# Design review: a three-helix face against a bacterial phosphoribohydrolase

The target is cytokinin riboside 5'-monophosphate phosphoribohydrolase from Bacteria, and the sequence modelled here may be only one domain of it. The binder is a 90-residue minibinder. Structures and outcomes alike are computed, not measured: each change in binding reflects how a structure prediction model scores that variant's interface.

Target sequence: MPNGKRPKPQHAPKPPHQDPEFLSSTPARPIRILGEYIHPLVQLKREGIGDTVVMFGSARIESRETAQARHTRLKKENVSKMSAASLAKHRAALRHAKNLLEMSRYYEEARQLSHKLTSWSLTLGPRPRRFVVCSGGGPGIMEAANRGAYEAGGKSIGLSIELPHEQFANPYISPELSFNFKYFFMRKLWFAQIAKALIVFPGGFGTMDELWEMLTLLQTHKLPQHNIILIYGKKYWDEVLNWKAMVRWGTINEDEYKMLQFADTVDEAFDHIRAGLEKYHMGVDAFLQAY

Starting binder sequence: SDDDERFREVVRMLIRVKRRAERKARRTKDPEKREYYEELADFALALLIYLLANAFSDDRPEIVENVERQARLIAEIASDDAFFYIFGRR

Here is the predicted structure of the unmutated complex.
């Protein structure tokens, strides 16, 4: 039963937009999603971003410097005191480090391609900034992409996903263009929203997932005609995927296959991308020019 | 005016898209698919709130254009369950 005495006044509650418990609740989900739409929209417009070139690839492929250092360290270890079991493990680790060193070519090539693209992008002026490099914000090829742009003196974008455990964005992303998403579809929306090219480097399951998702999203959006889709590292991709078998069995059609361009050198990839962008995308899209 | 008509058309589109996503969420037995459609409906609602909050802004024409683009995207990806298997998963 209610007490007949009036309770003492309490401190006024915070407004809803300053209440972390409310903002984290299930009913506030539309507010959180709106934040993931508005925040990148505002930041991209503030920084004058007109469009992007998205670069995907393995998070496991390291710089040549890092891969070389690991290989050199393992090669210098004194094996004379190891048991037979320890020696077997050491030899397996050394073989793995050598394979990673070989794959590090793709880190350096992604870095070089990003540098070339950014250097060219800078000649187009900053109002707006055109064809800005965008990655998933993580390590490996994603880092190489952001690093190449950084070294060319340009800006780059990172669209990270919130993970339960470790959350690091690579250090080369422009800080004002580093975004972290809880909602996967919002992150995918922002990858595709202003992209004019998709460049896919060697990778495993995660890279393939992103490749397929982006291809489908771009096809759904097919409306942006002549988006460039470049599969980098033809030697790797021919070994792991039989593209023509997919056409033969009908799981993709000939027109879908013909949308893909292939390159195996930095200069070849750069020439394909620049030519396509110059031919089809030099007009400035007004999407991000107004709030 | 033409701007007022476009504004109202996008509002109606967002309402239709939200309702479609909500129906899809109610009809599925898969909890992950249900959450996916609920999130799409919440995005349509978020865009409606954004659009209405800017109904008298000098920037309204550009906001309407941007929101319409998103509304058409949501409409397309909500129209076919195949998109859940492509976009609703990690």
């Amino acid at each position: 039963m209610p007490n007949g005495k009036r309770p003492k006044p309490q401190h006024a509650p915070k407004p809803p937009h300053q209440d972390p418990e409310f903002l984290s609740s299930t009913p506030a989900r539309p507010i959180r999603i709106l934040g993931e739409y508005i925040h990148p929209l505002v930041q991209l417009k503030r920084e004058g971003i007109g469009d992007t070139v998205v670069m995907f690839g393995s998070a496991r492929i390291e710089s040549r410097e890092t891969a070389q250092a690991r290989h050199t360290r393992l090669k210098k270890e004194n094996v004379s005191k190891m048991s037979a079991a320890s020696l077997a493990k050491h030899r397996a680790a050394l073989r793995h480090a050598k394979n990673l060193l070989e794959m590090s070519r793709y880190y350096e090539e992604a870095r070089q391609l990003s540098h070339k693209l950014t250097s060219w992008s800078l000649t187009l002026g900053p109002r707006p900034r055109r064809f800005v490099v965008c990655s998933g914000g993580g390590p490996g090829i994603m880092e190489a992409a952001n690093r190449g742009a950084y070294e060319a003196g340009g800006k780059s974008i990172g669209l990270s996903i919130e993970l339960p455990h470790e959350q690091f964005a690579n250090p080369y992303i422009s800080p004002e263009l580093s975004f972290n998403f809880k909602y996967f579809f919002m992150r995918k929306l922002w990858f595709a929203q202003i992209a004019k090219a998709l460049i896919v480097f060697p990778g495993g399951f995660g890279t393939m997932d992103e490749l397929w998702e982006m291809l489908t999203l771009l096809q759904t959006h097919k409306l942006p005609q002549h988006n460039i889709i470049l599969i980098y590292g033809k030697k790797y991709w021919d070994e792991v995927l039989n593209w023509k078998a997919m056409v033969r069995w009908g799981t993709i059609n000939e027109d879908e296959y013909k949308m893909l361009q292939f390159a195996d050198t930095v200069d070849e990839a750069f020439d394909h991308i620049r030519a396509g962008l110059e031919k089809y995308h030099m007009g400035v899209d007004a999407f991000l020019q107004a709030y | 005016s033409d701007d007022d008509e476009r504004f109202r058309e996008v509002v109606r589109m967002l309402i239709r898209v939200k309702r479609r996503a909500e129906r899809k969420a109610r009809r599925t037995k898969d909890p992950e698919k249900r959450e996916y459609y609920e999130e799409l409906a919440d995005f349509a609602l978020a865009l409606l709130i954004y659009l209405l909050a800017n109904a008298f802004s000098d920037d309204r024409p550009e906001i309407v254009e941007n929101v319409e683009r998103q509304a058409r995207l949501i409409a397309e990806i909500a129209s076919d369950d195949a998109f859940f298997y492509i976009f609703g998963r990690r």

The starting design meets the target with helices 2, 3 and 4. Binder helix 2 carries the greasy centre: F43 packs against target I33, Y37, F185, M186 and L189, while L47 and Y50 lie along target Y37. Towards one end of that helix, binder E38 and D42 form salt bridges with target R29, and E39 packs on R29, Y183 and F185.

Helix 3 is more mixed. Binder N66 hydrogen-bonds to the backbone of target F287, Q70 hydrogen-bonds to Q193, and L73 packs on L189 and L217. In helix 4, binder F83, I86 and F87 cover target E213, T216, L217 and T220, and the F87 backbone hydrogen-bonds to K188. The last residue, R90, packs on target F184.

## 1. F43R and R69Q

This variant replaces a helix 2 phenylalanine with arginine and a helix 3 arginine with glutamine. The pair is predicted to weaken binding by a large margin, so the baseline is unchanged.

In the baseline, F43 sits among target I33, Y37, F185, M186 and L189, while R69 makes only light contact with Q193, H221, D285 and F287. The model gives no reliable pose for the variant, so its new contacts cannot be read. A likely reason is that R43 puts a positive charge where the target offers mostly nonpolar surface, though the two substitutions are not separated.

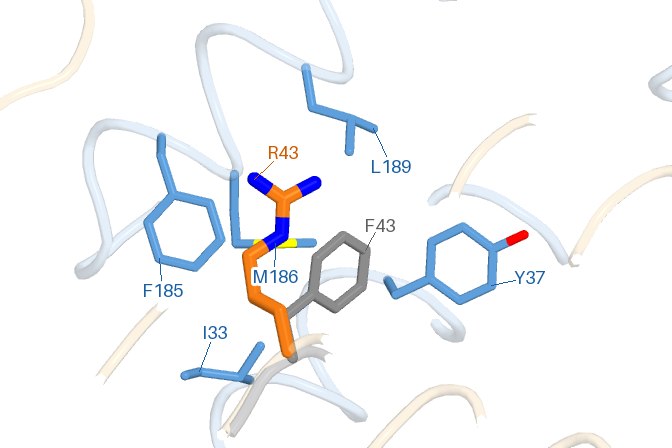
Close-up of F43R, with the variant laid onto the earlier design's pose: old side chain gray, new one orange, and target residues I33, Y37, F185, M186 and L189 blue. Here and below, any dashes link polar atoms that lie close in one sampled model; some don't hold up in repeat predictions, and the text doesn't count them.

## 2. Y50A and E76Y

Here a helix 2 tyrosine shrinks to alanine, and a helix 3 glutamate becomes tyrosine. Predicted binding falls sharply, and the baseline stays in place.

Y50 packs on target L34, Y37 and I38; E76 packs on T220. Again the predicted pose is too uncertain to show what replaces those contacts. Alanine is too small to fill the space of a tyrosine ring, which may account for part of the loss. The share owed to E76Y is unknown.

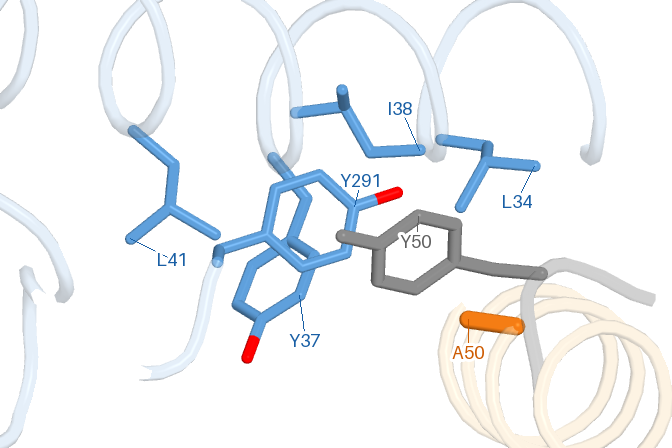
Close-up of Y50A with target residues L34, Y37, I38, L41 and Y291.

## 3. E38N and D42E

Both substitutions fall in helix 2, at the two acids that pair with target R29. Together they are predicted to weaken binding, and the baseline is kept.

N38 has no lasting contact with the target, whereas E38 held a salt bridge to R29. E42 keeps what D42 had: the salt bridge to R29 and packing on P30. Binder E35 also picks up a salt bridge to R29, but this does not rescue the variant. Neutral asparagine cannot replace the lost charge pair, a plausible reason for the drop, although D42E may contribute too.

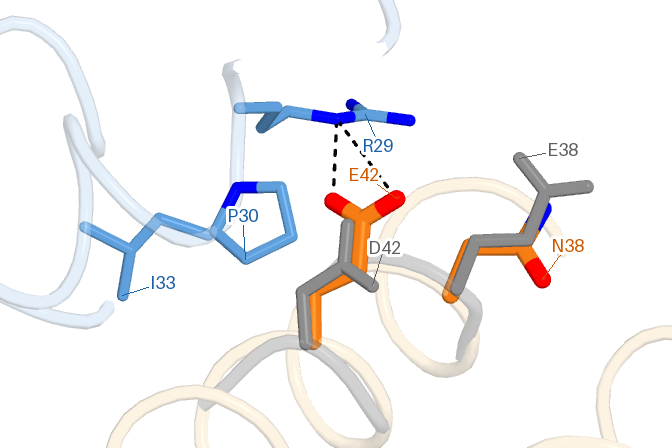
Close-up of E38N and D42E with target residues R29, P30 and I33.

## 4. E38D, L47Q and E76Q

This variant shortens one helix 2 acid, makes a helix 2 leucine polar, and removes the charge from E76 in helix 3. The three together are predicted to weaken binding greatly, leaving the baseline as it was.

Before the change, E38 forms a salt bridge with target R29, L47 packs on Y37, and E76 packs on T220. No dependable pose emerges for the variant. Polar glutamine may suit the L47 site less well than leucine, but nothing here shows which substitution does the damage.

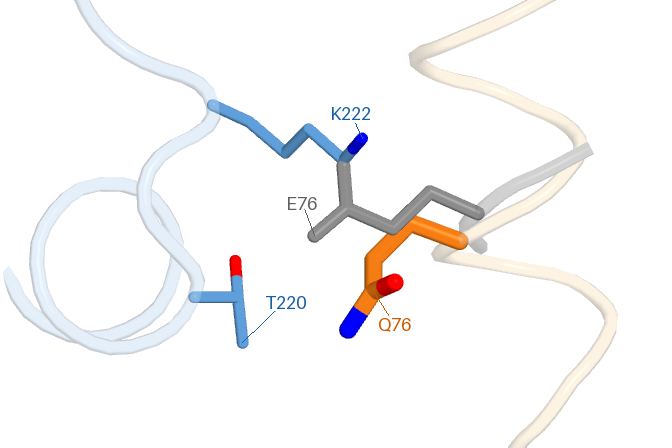
Close-up of E76Q with target residues T220 and K222.

## 5. L47F

A single substitution enlarges the helix 2 leucine to phenylalanine. Predicted binding hardly moves, and the baseline is retained.

F47 still packs on target Y37 and now reaches M186 as well. Nearby, A46 gains packing on P30 and I33, and Q70 on L189. Against that, E38 loses its salt bridge to R29, L40 its packing on F185, and F43 its packing on Y37. The likeliest reading is that the larger ring's gains are offset by losses around it.

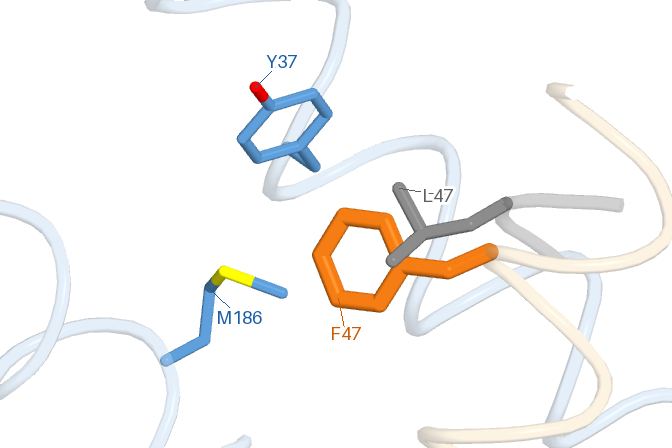
Close-up of L47F with target residues Y37 and M186.

## 6. E39G

This substitution strips the side chain from position 39 in helix 2. It is predicted to weaken binding, so the baseline does not change.

E39 packs on target R29, Y183 and F185. G39 only grazes R29, I33 and F185, and the E38 salt bridge to R29 disappears as well. Elsewhere E76 exchanges T220 for a salt bridge with K222, and the backbone hydrogen bond to K188 passes from F87 to I86. With no side chain, glycine has little to pack with, which probably explains much of the result.

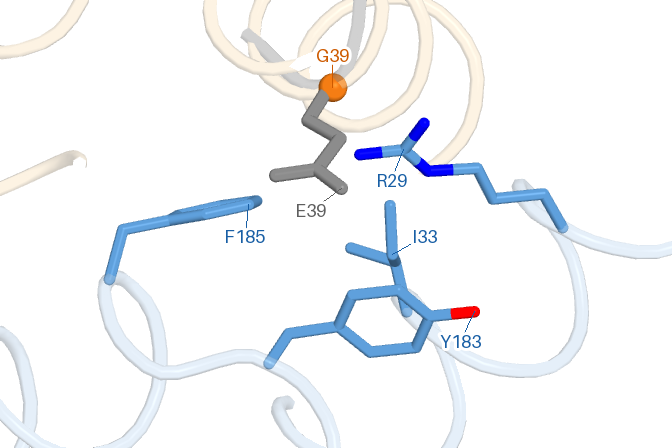
Close-up of E39G with target residues R29, I33, Y183 and F185.

## 7. E39I and L47I

Two helix 2 positions become isoleucine in this variant. The combination leaves predicted binding about level, and the baseline carries on.

I39 keeps the packing on target Y183 and F185 but gives up R29. I47 merely brushes Y37, where L47 packed firmly, and Y50 loses L34. In exchange, E76 forms a salt bridge with K222 and F83 packs on L217, while the F87 backbone bond to K188 is lost. A nonpolar side chain at 39 seems tolerable beside Y183 and F185, though L47I could be masking a gain or a cost.

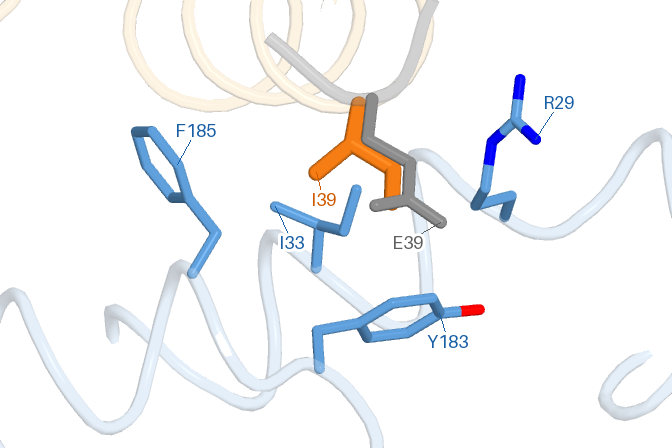
Close-up of E39I with target residues R29, I33, Y183 and F185.

## 8. F43W and R90Q

The central helix 2 phenylalanine becomes tryptophan, and the final arginine becomes glutamine. Little changes in predicted binding, and the baseline stands.

W43 still packs on target I33, F185 and M186 but no longer on Y37 or L189. Q90 loses the R90 contact with F184. A46 gains P30 and Q70 gains L189, while L40, L47 and the Q70 hydrogen bond to Q193 lose out. Tryptophan is also large and aromatic, which may be why this greasy site accepts it.

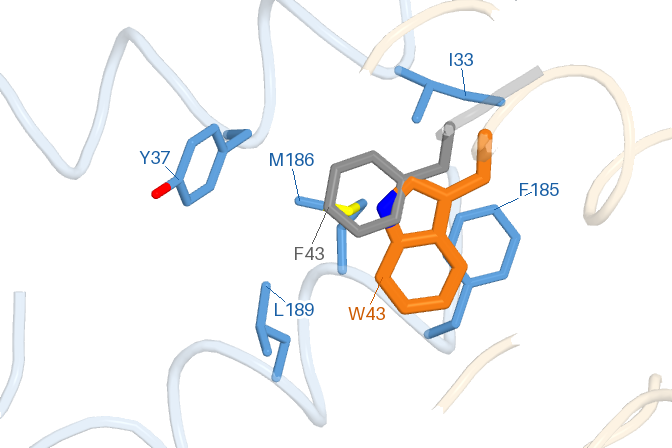
Close-up of F43W with target residues I33, Y37, F185, M186 and L189.

## 9. E35P

Proline replaces a glutamate in helix 2. The prediction is close to even, and the baseline remains.

E35 makes only slight contact with target R29, and P35 makes none that lasts. Other shifts lie far along the binder: E76 and F83 pack on K222, E76 also forms a salt bridge there, and F87 loses its packing on T216 and its backbone bond to K188. Since E35 contributes so little in this baseline, its removal may simply cost little.

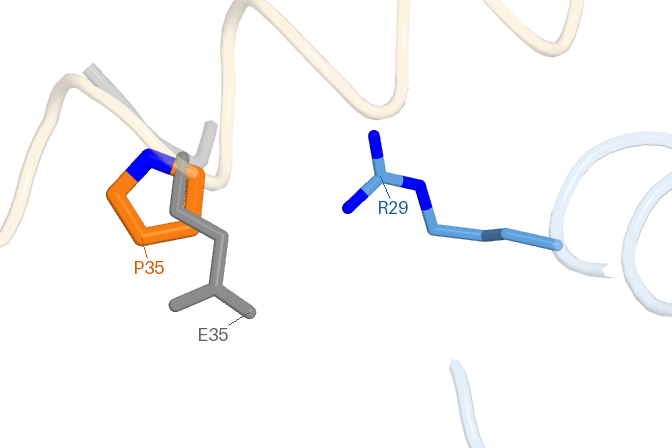
Close-up of E35P with target residue R29.

## 10. E39M and Q70T

This variant places methionine at 39 in helix 2 and threonine at 70 in helix 3. It is predicted to strengthen binding and becomes the new baseline.

M39 packs on target R29 and Y183. T70 keeps the hydrogen bond to Q193 and the packing on Y37, and adds a hydrogen bond to Y37. Around them, E62 packs on K45, N66 on L41 and E76 on K222, though the E38 salt bridge to R29 and the F87 backbone bond to K188 are lost. Threonine's extra hydrogen bond is one possible source of the gain; the pair was not split, so neither substitution can claim it.

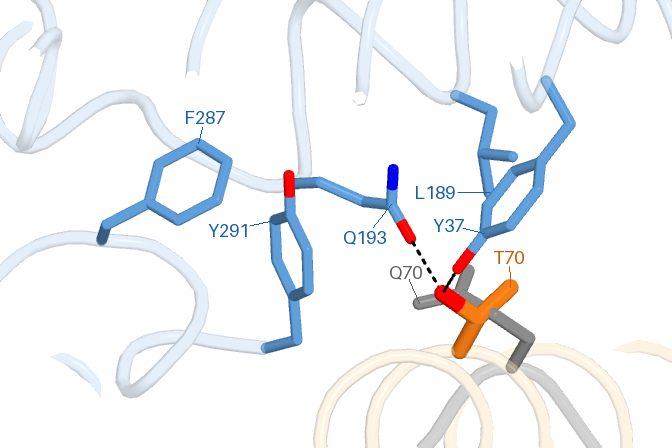
Close-up of Q70T with target residues Y37, L189, Q193, F287 and Y291.

## 11. Y50F, A82R and I86V

Tyrosine loses its hydroxyl in helix 2, while helix 4 receives an arginine at 82 and a slightly smaller valine at 86. The trio is predicted to strengthen binding, and the baseline moves to this variant.

F50 retains target L34, Y37 and I38 and adds L41. V86 repeats every contact of I86: packing on E213, T216 and L217, plus the backbone hydrogen bond to K188. R82 only skims T220, where A82 had no steady contact. The less polar F50 may suit its nonpolar neighbours better, but the contributions remain entangled.

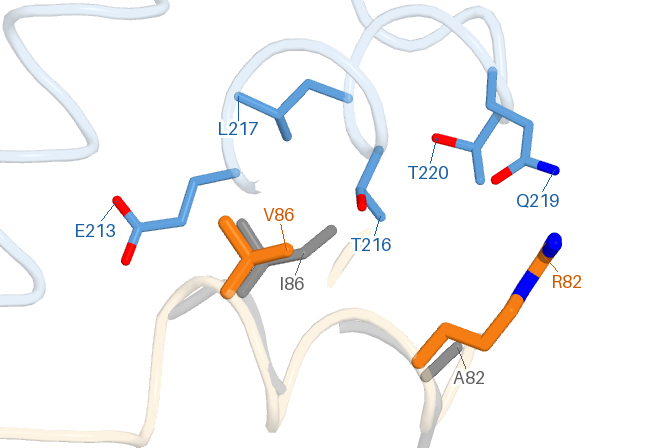
Close-up of A82R and I86V with target residues E213, T216, L217, Q219 and T220.

## 12. E62R

One helix 3 substitution reverses a charge, from glutamate to arginine. It is predicted to strengthen binding and is carried forward as the baseline.

This is a surprise on charge alone: E62 forms a salt bridge with target K45, while R62 sits near that lysine with the same charge. R62 instead packs on Y291, and binder N66 gains hydrogen bonds to K45 and to the backbone of F287. These new contacts may outweigh the lost salt bridge, but the contacts alone do not prove it.

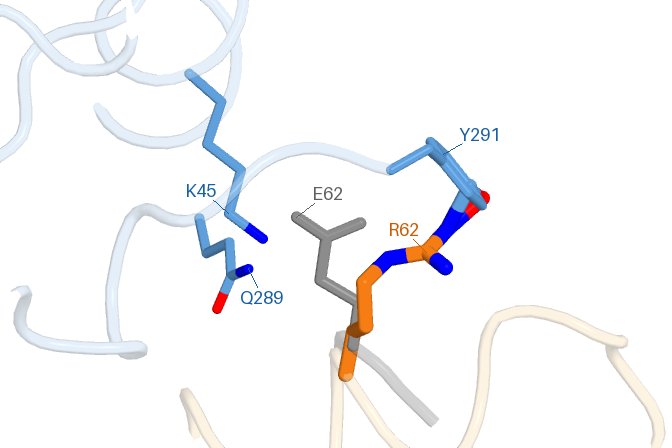
Close-up of E62R with target residues K45, Q289 and Y291.

## 13. F83M

A helix 4 phenylalanine becomes methionine. Predicted binding strengthens, and this variant is the next baseline.

M83 packs on the same target residues as F83: L217, T220 and K222. The visible difference is nearby, where binder D80 gains a salt bridge with K222. Methionine preserves the nonpolar contact, and the added charge pair may supply the improvement.

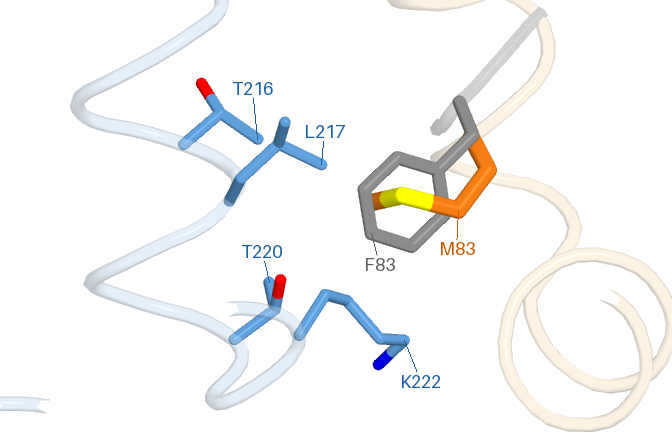
Close-up of F83M with target residues T216, L217, T220 and K222.

## 14. L47F

The helix 2 leucine-to-phenylalanine substitution returns, now on a changed background. This time it is predicted to weaken binding by a wide margin, and the baseline holds.

F47 again packs on target Y37 and M186, and A46 again gains P30 and I33. However, Y36 loses F185, F43 loses Y37 and N66 loses L41. The bulkier ring may disturb neighbours that the newer baseline relies on, yet the contacts do not fully explain so large a drop.

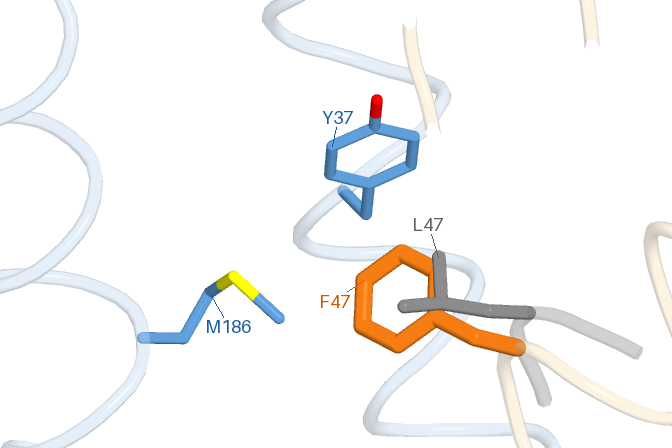
Close-up of L47F with target residues Y37 and M186.

The best design overall is therefore the variant from section 13, carrying E39M, Y50F, E62R, Q70T, A82R, F83M and I86V. Its predicted binding is far stronger than the starting design's, and its modelled interface is confident.

Final binder sequence: SDDDERFREVVRMLIRVKRRAERKARRTKDPEKREYYEMLADFALALLIFLLANAFSDDRPRIVENVERTARLIAEIASDDRMFYVFGRR

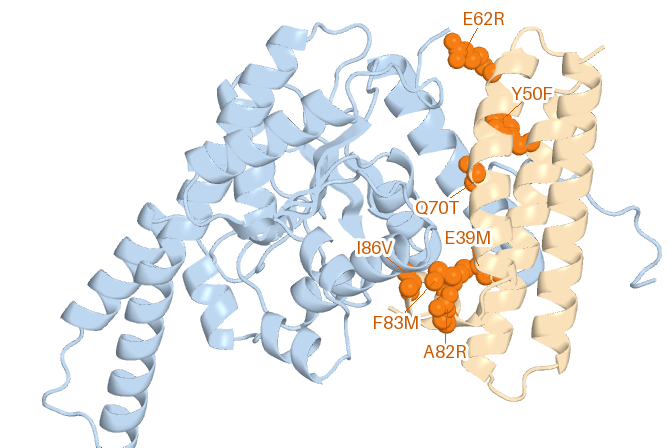
The whole final complex, with the target in pale blue, the binder in pale orange, and the side chains that differ from the start as orange spheres.

## What this target wants from a binder

The predictions favor a nonpolar stripe on binder helix 2, facing target L34, Y37, F185 and M186. Position 43 favors a large aromatic: phenylalanine stays in the best design, tryptophan came out about even alongside R90Q, and arginine appeared only in a pair that fell badly. Position 47 is best left as leucine, since phenylalanine went from neutral to strongly unfavorable as the background changed. Position 50 appears to want an aromatic ring, though both substitutions there came with others.

At position 39, a side chain that can pack beside Y183 matters. Glycine alone weakened predicted binding, while methionine was part of a gain. Near target R29, acids are a sensible choice: the final model pairs it with E35 and D42. No single acid is proven essential, because the E38 salt bridge came and went without a consistent penalty.

On helix 3, N66 and T70 supply hydrogen bonds around Y37, K45, Q193 and the F287 backbone, and arginine at 62 is favored on its own evidence, despite nearby K45. On helix 4, the predictions favor methionine at 83 and are content with valine at 86, both packing on L217. An acid near K222, such as D80, looks useful.

Above all, the predictions advise against putting charge into the greasy centre, trimming its side chains to almost nothing, or assuming that a substitution once harmless will stay so after the rest of the interface has changed.